Biochemist: The target is a gas vesicle protein from Gammaproteobacteria.

Target sequence: MNENNATLTEVVDIDSKDWFLQDLIEITNSGKMTFDITLTVGGFLVSGTLVGGKEYFDGFGEEFSFGLDGEAAEKVKSAFAKNGLMYTETHAPAVPPNYVHLKNARFFHTVGTPVPENRGVWWRGRVSEVVGFSLGALVADDE

Starting nanobody, numbered sequentially along the chain: QVQLQESGGGLVQPGGSLRLSCAASGTGARLHWMGWYRQAPGKERELVASILTLGVPRYAESVEGRFTISRDNVKNTLYLQMNSLKPEDTAMYYCRDVYRGSWGQGTQVTVSS

Modelled complex:
């Protein structure tokens, strides 16, 4: 009896990350383009503009520092901007992205009323939690 | 498991051309997000060119316009066409499957008069 074969178990590689979505994220991380997208996450539709991680952390830092004075605002913006540098291409080998970032994101239920109703937010999610996606952003019907 | 084997390196004069190949083999040897990297003596390994699973290429600034990354999905082979070679292109060149995180053994490119 071959003991090595008897102790080996089949490794089930559960692919929870969509390579197609990862490619789209990398295109946006490289700064080449952005586009509107709608994601299915946790039973909700999350809809906004797919952006790179650098743009996300720059924008988040701007919003987080709102209301701070001069030097404090610059320190906060700089601290958040440093987190975005991992999304710019460098000399090191990259791994496929694990996070997706949206600008102007809004949440839609089955009845289509968005949250927030009047403006979007900066949103960050894990690629492994996206069940599906489609191009285009959902909007509330106001005409 | 996917195994990567580079070939096509060698000695070439400045201004010359080489084409590197990287053959992928093994169970599920389907090309995904792939890249070519290089390492000169005493330097860190750097990205030369990459190609996403969808086929979108990207190049380092130092090689753009001179090098072309491509692939043959029937043969599961990644290519790097290197034109207008310069002495600073001298390095060990590595193929990488970025999606799986695996590396080839490397092929030496030497550009010398």
């Amino acid at each position: 009896m071959n003991e090595n074969n008897a102790t080996l178990t089949e490794v089930v590689d559960i692919d929870s990350k969509d390579w197609f979505l990862q490619d789209l994220i990398e295109i946006t991380n490289s700064g080449k383009m952005t586009f509107d997208i709608t994601l299915t996450v946790g039973g909700f539709l999350v809809s906004g503009t797919l952006v790179g991680g650098k743009e996300y952390f720059d924008g988040f830092g701007e919003e987080f520092s709102f209301g701070l004075d001069g030097e404090a605002a610059e320190k906060v913006k700089s601290a958040f901007a440093k987190n975005g540098l991992m999304y710019t291409e460098t000399h090191a080998p990259a791994v496929p992205p694990n996070y997706v970032h949206l600008k102007n994101a809004r949440f839609f239920h089955t009845v289509g009323t968005p949250v927030p109703e009047n403006r979007g937010v900066w949103w960050r999610g894990r690629v492994s939690e996206v069940v599906g996606f489609s191009l285009g952003a959902l909007v509330a019907d106001d005409e | 498991q996917v195994q990567l084997q580079e070939s096509g390196g060698g000695l070439v004069q400045p201004g010359g051309s080489l084409r590197l190949s990287c053959a992928a083999s093994g169970t599920g040897a389907r090309l995904h997000w792939m890249g070519w990297y290089r390492q000169a003596p005493g330097k860190e390994r750097e990205l030369v060119a990459s190609i996403l699973t969808l086929g979108v290429p990207r190049y380092a600034e130092s090689v753009e316009g001179r090098f072309t990354i491509s692939r043959d999905n029937v043969k599961n082979t990644l290519y790097l066409q290197m034109n207008s070679l310069k002495p600073e292109d001298t390095a060990m060149y590595y193929c990488r499957d970025v999606y799986r995180g695996s590396w080839g053994q490397g092929t030496q490119v030497t550009v010398s008069s």

Structural biologist: The structures and binding effects here may be plausible, but all are computed, not measured.

Biochemist: What does the nanobody mutant A29S/L31I/L52S/Y59L do?

Structural biologist: It ranks higher and becomes the baseline. In CDR2, Leu52 lies against the target's helical Asp23, Glu26 and Ile27, whereas Ser52 hydrogen-bonds to Asp23; a hydroxyl plausibly suits that acidic surface. Leu59 gains a backbone hydrogen bond with target Ala92, while positions 29 and 31 make no lasting contact. The pose also shifts: the binder's His32 meets Trp19, and its Trp33 reaches Gln22 and replaces Arg96 in bonding to the Ala94 backbone. No single mutation can take the credit.

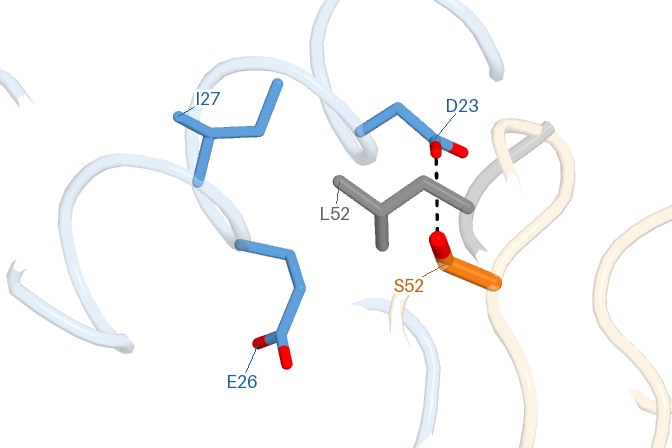
L52S beside target Asp23, Glu26 and Ile27, with the old side chain gray, the new one orange and the target blue. Only one of the repeated predictions is pictured each time, with dashes for its possible hydrogen bonds; the text follows the consensus of the predictions, so the two can differ.

Biochemist: How about S50D/T53R/R96N/Y99D?

Structural biologist: It ranks far lower, with no reliable pose, so the baseline stays. Ser50 normally bonds to the target's Ala94 backbone, Thr53 and Tyr99 rest on its Trp19, and Arg96 has no stable partner. Putting charges at three contact positions may be the cost.

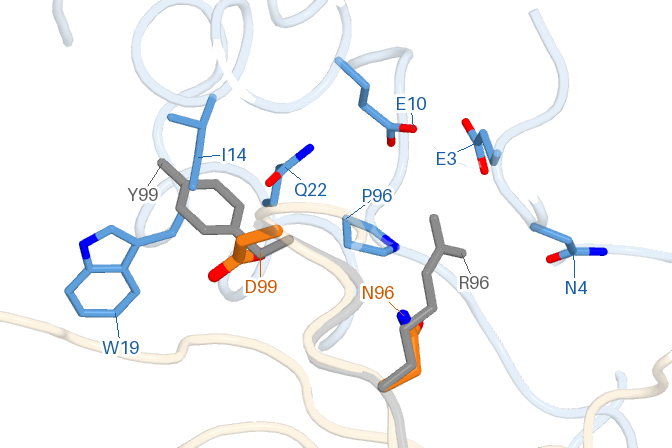
Y99D and R96N overlaid on the baseline pose, near target Ile14, Trp19 and Gln22.

Biochemist: And P57A/Y99W?

Structural biologist: This pair is expected to help, and both are carried forward. In CDR3, Trp99 keeps tyrosine's packing on target Ile14 and Trp19, but trades hydrogen bonds to the Ile14 and Lys17 backbone for one to Gln22. Position 57 has no steady contact either way, and the binder's Arg58 loses touch with Pro93. The contacts don't clearly explain the gain.

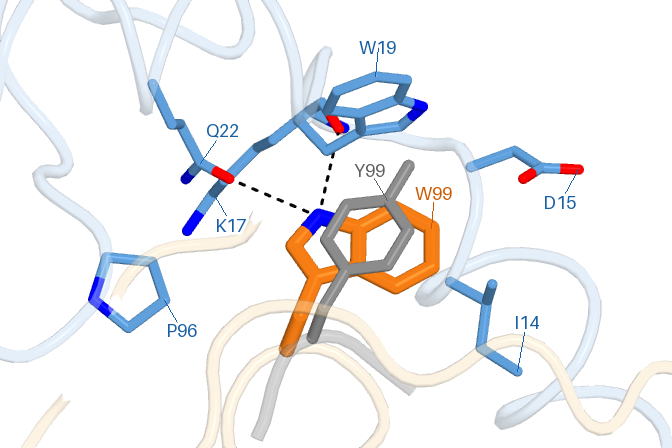
Y99W among target Ile14, Lys17, Trp19 and Gln22.

Biochemist: What happens with S52E/L59I?

Structural biologist: Binding is predicted to weaken greatly, and the mutant has no dependable placement. Glutamate would replace serine's hydrogen bond to target Asp23 with a like charge, which suggests repulsion. Leu59 only grazes the target loop from Thr90 to Pro93, so its role is less clear.

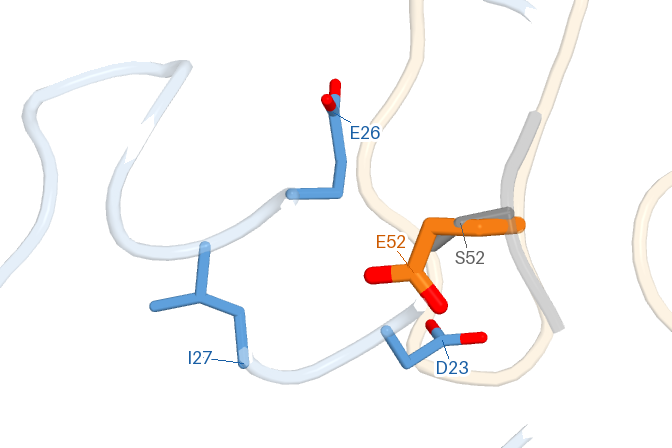
S52E overlaid on the baseline pose, beside target Asp23, Glu26 and Ile27.

Biochemist: What of S52Y/L54K?

Structural biologist: It is expected to hurt badly, leaving no trustworthy pose. Tyrosine has a hydroxyl, but probably holds it too far out to copy serine's bond to Asp23. Leu54 nestles against target Trp19 and Phe20, an aromatic patch that should suit lysine poorly.

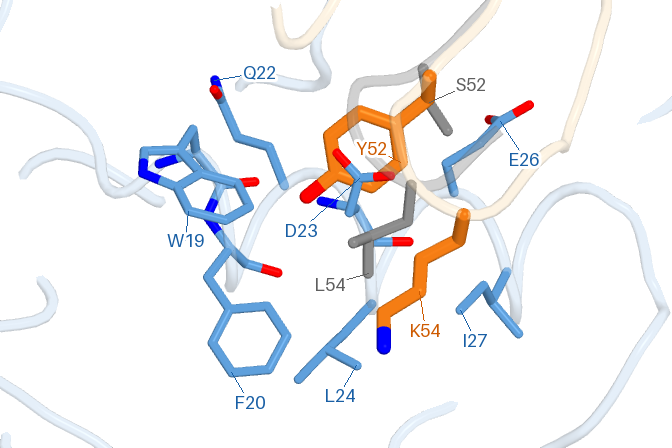
L54K and S52Y overlaid on the baseline pose, near target Trp19, Phe20 and Asp23.

Biochemist: How does S52W/R58K fare?

Structural biologist: It ranks much lower, and its pose is uncertain. The baseline's Arg58 forms a salt bridge with target Glu26 and bonds to the Tyr87 backbone. Lysine keeps the charge but may not span both partners, while tryptophan could crowd the space by Asp23.

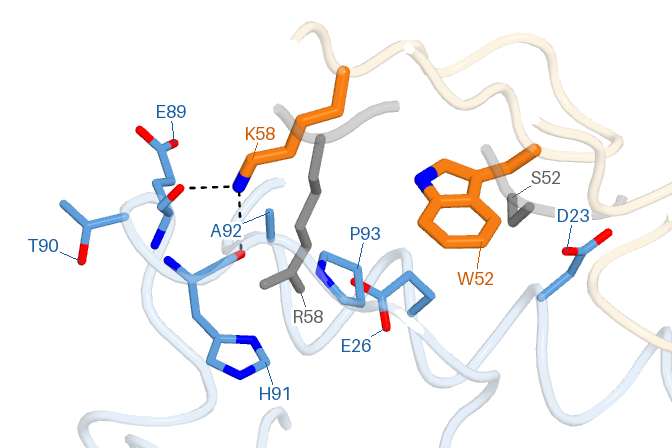
R58K and S52W with target Asp23, Glu26 and the loop from Glu89 to Pro93.

Biochemist: Suppose the mutant is S52Y/L59I.

Structural biologist: A large weakening of binding is predicted, with no settled pose. Leu54 is intact here, so losing it cannot be the cause. The loss of Ser52's bond to Asp23 is my main suspect, though L59I prevents a clean test.

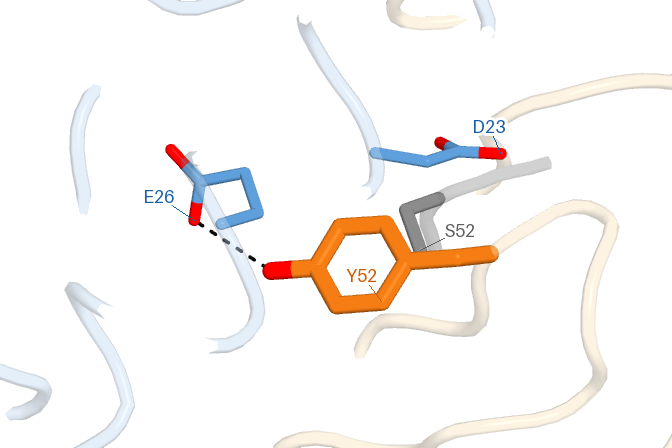
S52Y beside target Asp23 and Glu26.

Biochemist: What about T53V/V98R?

Structural biologist: That is expected to hurt a great deal, and no convincing complex emerges. In this baseline, Thr53 bonds to target Asp23 through both backbone and side chain; valine has a similar shape but no hydroxyl. Val98 sits on target Val95 and Pro96, which offer arginine no countercharge.

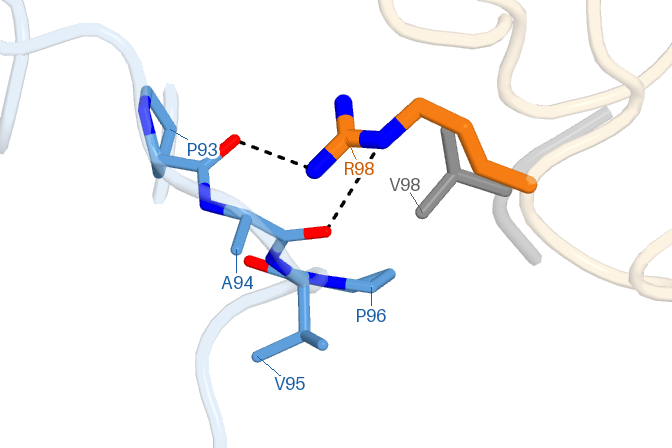
V98R by the target loop from Pro93 to Pro96.

Biochemist: And T53R/L54K?

Structural biologist: It ranks far below the baseline and cannot be placed with confidence. Positive charges near target Asp23 might look attractive, but both original residues already bond to it through their backbones. They also cover Trp19, and long, charged side chains may disrupt that fit.

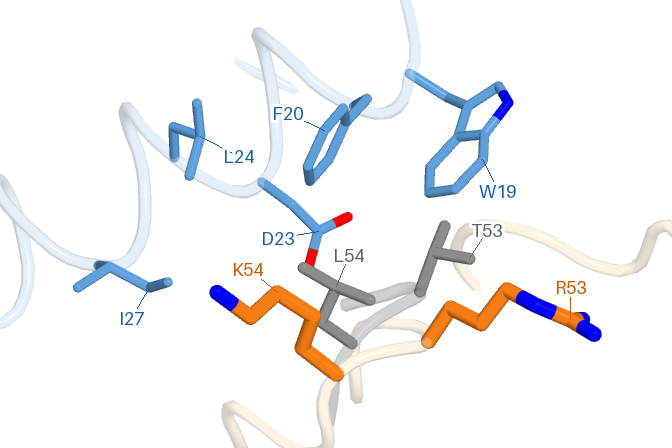
L54K and T53R overlaid on the baseline pose, near target Trp19, Phe20 and Asp23.

Biochemist: Where does S50R/G55D/L59R/W99F land?

Structural biologist: Much lower in the ranking, without a reliable pose. Arginine may not fit where Ser50 tucks against target Pro93 and Ala94. Asp55 would bring a negative charge near Asp23, Arg59 replaces a marginal loop contact, and Phe99 cannot hydrogen-bond to Gln22. Any of these could contribute.

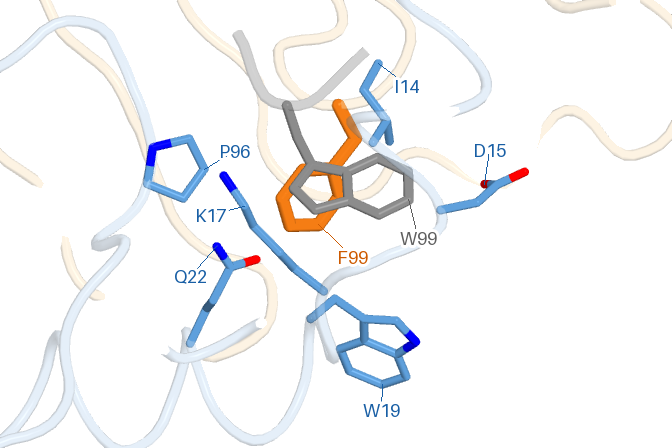
W99F among target Ile14, Trp19 and Gln22.

Biochemist: What does I31L/S52G/L59Y/W99Y give?

Structural biologist: It is predicted to weaken binding sharply, and the pose is unresolved. Positions 31, 59 and 99 return to their starting residues, leaving Gly52 as the newcomer. Glycine cannot crowd anything, so the missing hydroxyl for target Asp23, or a floppier CDR2, may be responsible.

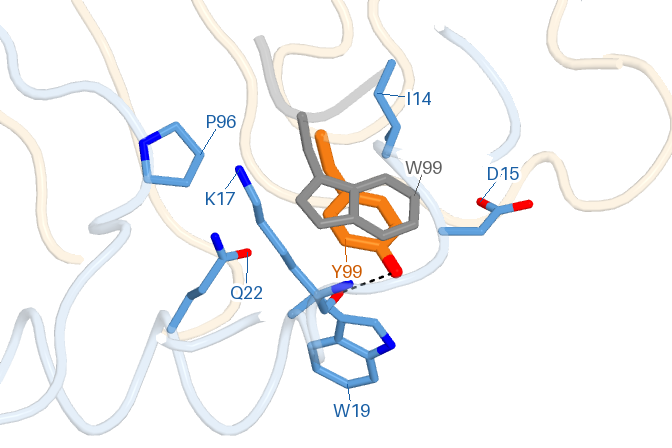
W99Y near target Ile14, Trp19 and Gln22.

Biochemist: How about S52F/R100K?

Structural biologist: The pair ranks far lower, with no credible pose. Arg100 only brushes target Ile14, and lysine preserves its charge. That points toward Phe52, which would put a rigid, nonpolar ring where serine bonds to Asp23.

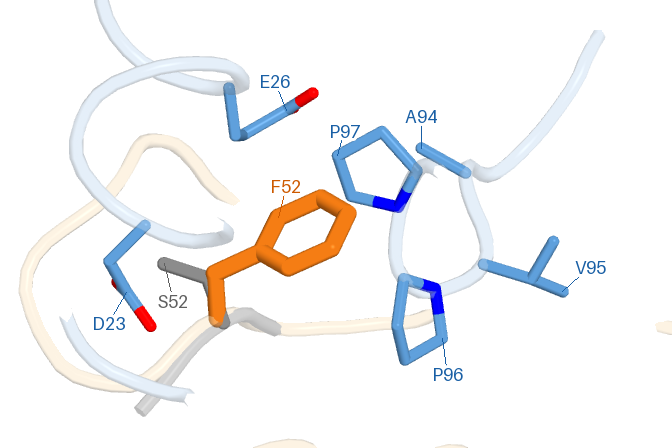
S52F overlaid on the baseline pose, near target Asp23 and Glu26.

Biochemist: And W33L/S50N/L59T/W99F?

Structural biologist: They are expected to hurt severely, and the placement is unreliable. In CDR1, Trp33 spans the target's helical Gln22 and Glu26 and its loop from Ala94 to Pro97, bonding to the Ala94 backbone. Leucine has neither that breadth nor the ring NH. The other mutations could disturb Ser50's bond to Ala94, Leu59's light loop contact and Trp99's bond to Gln22, so the blame may be shared.

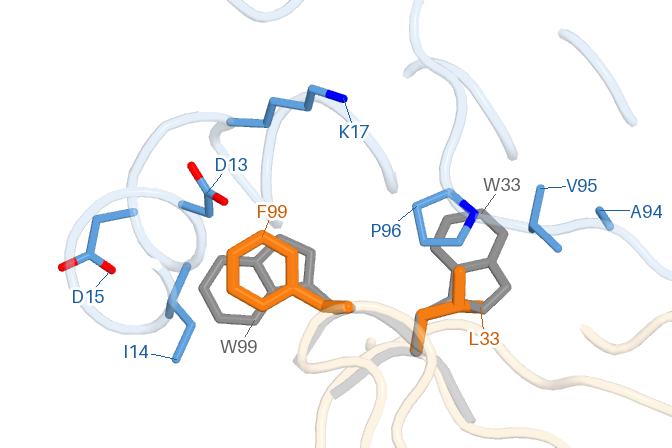
W33L and W99F overlaid on the baseline pose, near target Ile14, Ala94, Val95 and Pro96.

Biochemist: What happens with H32G/W99Y?

Structural biologist: Binding is predicted to strengthen, making this the new baseline. Gly32 gives up histidine's contact with target Trp19. Tyr99 keeps the Trp19 contact and the Gln22 hydrogen bond, and leans on Pro96 instead of Ile14. Removing histidine might let tyrosine settle differently, but the two effects can't be separated. Tyr99 also appears in a much poorer mutant, so context seems to matter.

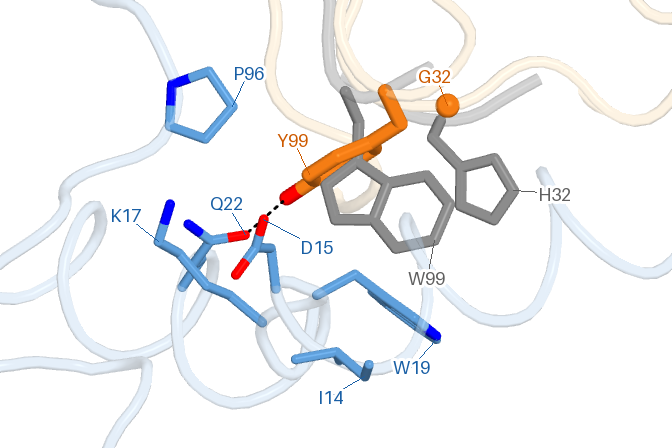
W99Y and H32G with target Ile14, Trp19, Gln22 and Pro96.

Biochemist: What of S50D/Y99Q?

Structural biologist: It ranks much lower, lacking a dependable pose. Aspartate cannot donate a hydrogen bond as Ser50 probably does to the target's Ala94 backbone. Glutamine might still reach Gln22, but has no ring to lay against Trp19 and Pro96.

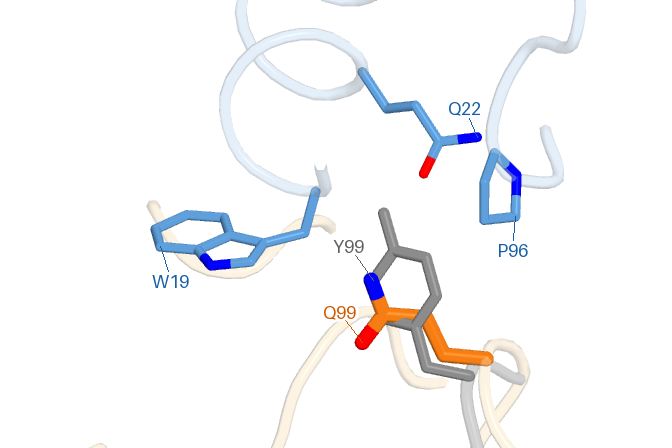
Y99Q overlaid on the baseline pose, beside target Trp19, Gln22 and Pro96.

Biochemist: And L54K/V56H?

Structural biologist: A large drop in predicted binding follows, with no firm pose, so the baseline stands. Lysine again replaces the leucine on target Trp19 and Phe20, and histidine may fit poorly where Val56 touches Glu26. Every Lys54 mutant ranks far lower, though each carries another mutation.

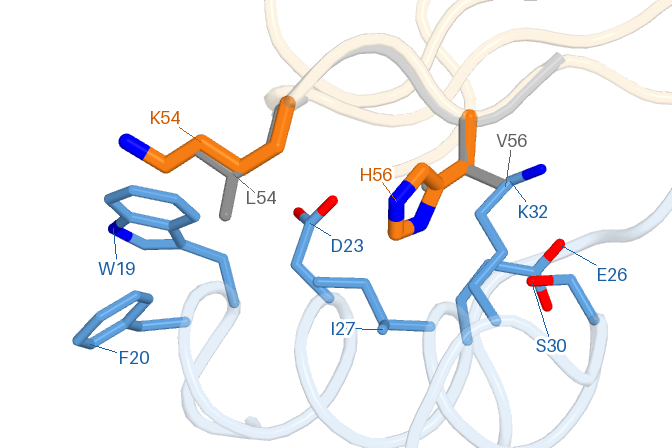
L54K and V56H overlaid on the baseline pose, near target Trp19, Phe20, Asp23 and Glu26.

Biochemist: Which design is best overall?

Structural biologist: The one carrying A29S/L31I/H32G/L52S/P57A/Y59L, with position 99 back to tyrosine. It ranks far higher than the start, and its predicted interface is moderately confident.

Final sequence: QVQLQESGGGLVQPGGSLRLSCAASGTGSRIGWMGWYRQAPGKERELVASISTLGVARLAESVEGRFTISRDNVKNTLYLQMNSLKPEDTAMYYCRDVYRGSWGQGTQVTVSS

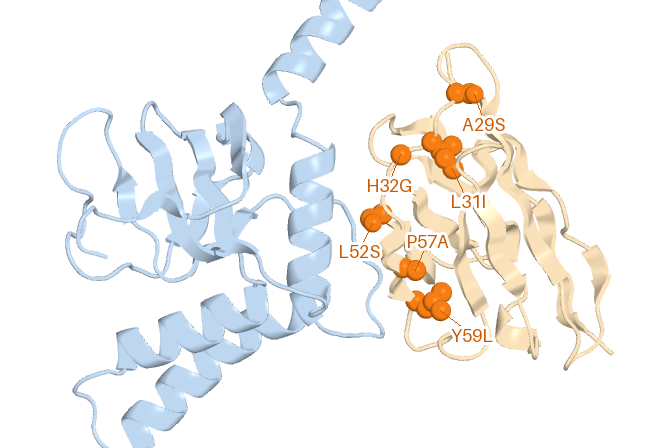
The whole final complex, with the target pale blue, the binder pale orange and side chains that differ from the start as orange spheres.

Biochemist: So what does this target want from a binder?

Structural biologist: The predictions favor gripping both its helix around Trp19 to Glu26 and its proline-rich loop. The binder's broad Trp33 links the two, as does the positively charged Arg58, which pairs with Glu26. On the helix, they favor small hydroxyl-bearing Ser52 and Thr53 by Asp23, hydrophobic Leu54 on Trp19 and Phe20, and compact Val56 by Glu26. Position 99 does best with an aromatic ring that covers Trp19 and can hydrogen-bond to Gln22. Along the loop, small Ser50 bonds to the Ala94 backbone, nonpolar Val98 meets Pro96, and the framework's Leu47 and Ala60 touch Pro93.

They disfavor aromatics, glutamate or glycine at binder position 52, charges at 50, 53, 54 or 98, a smaller residue at 33, and loss of the ring or its hydrogen-bonding group at 99. Every mutant combines mutations, so these preferences remain inferences.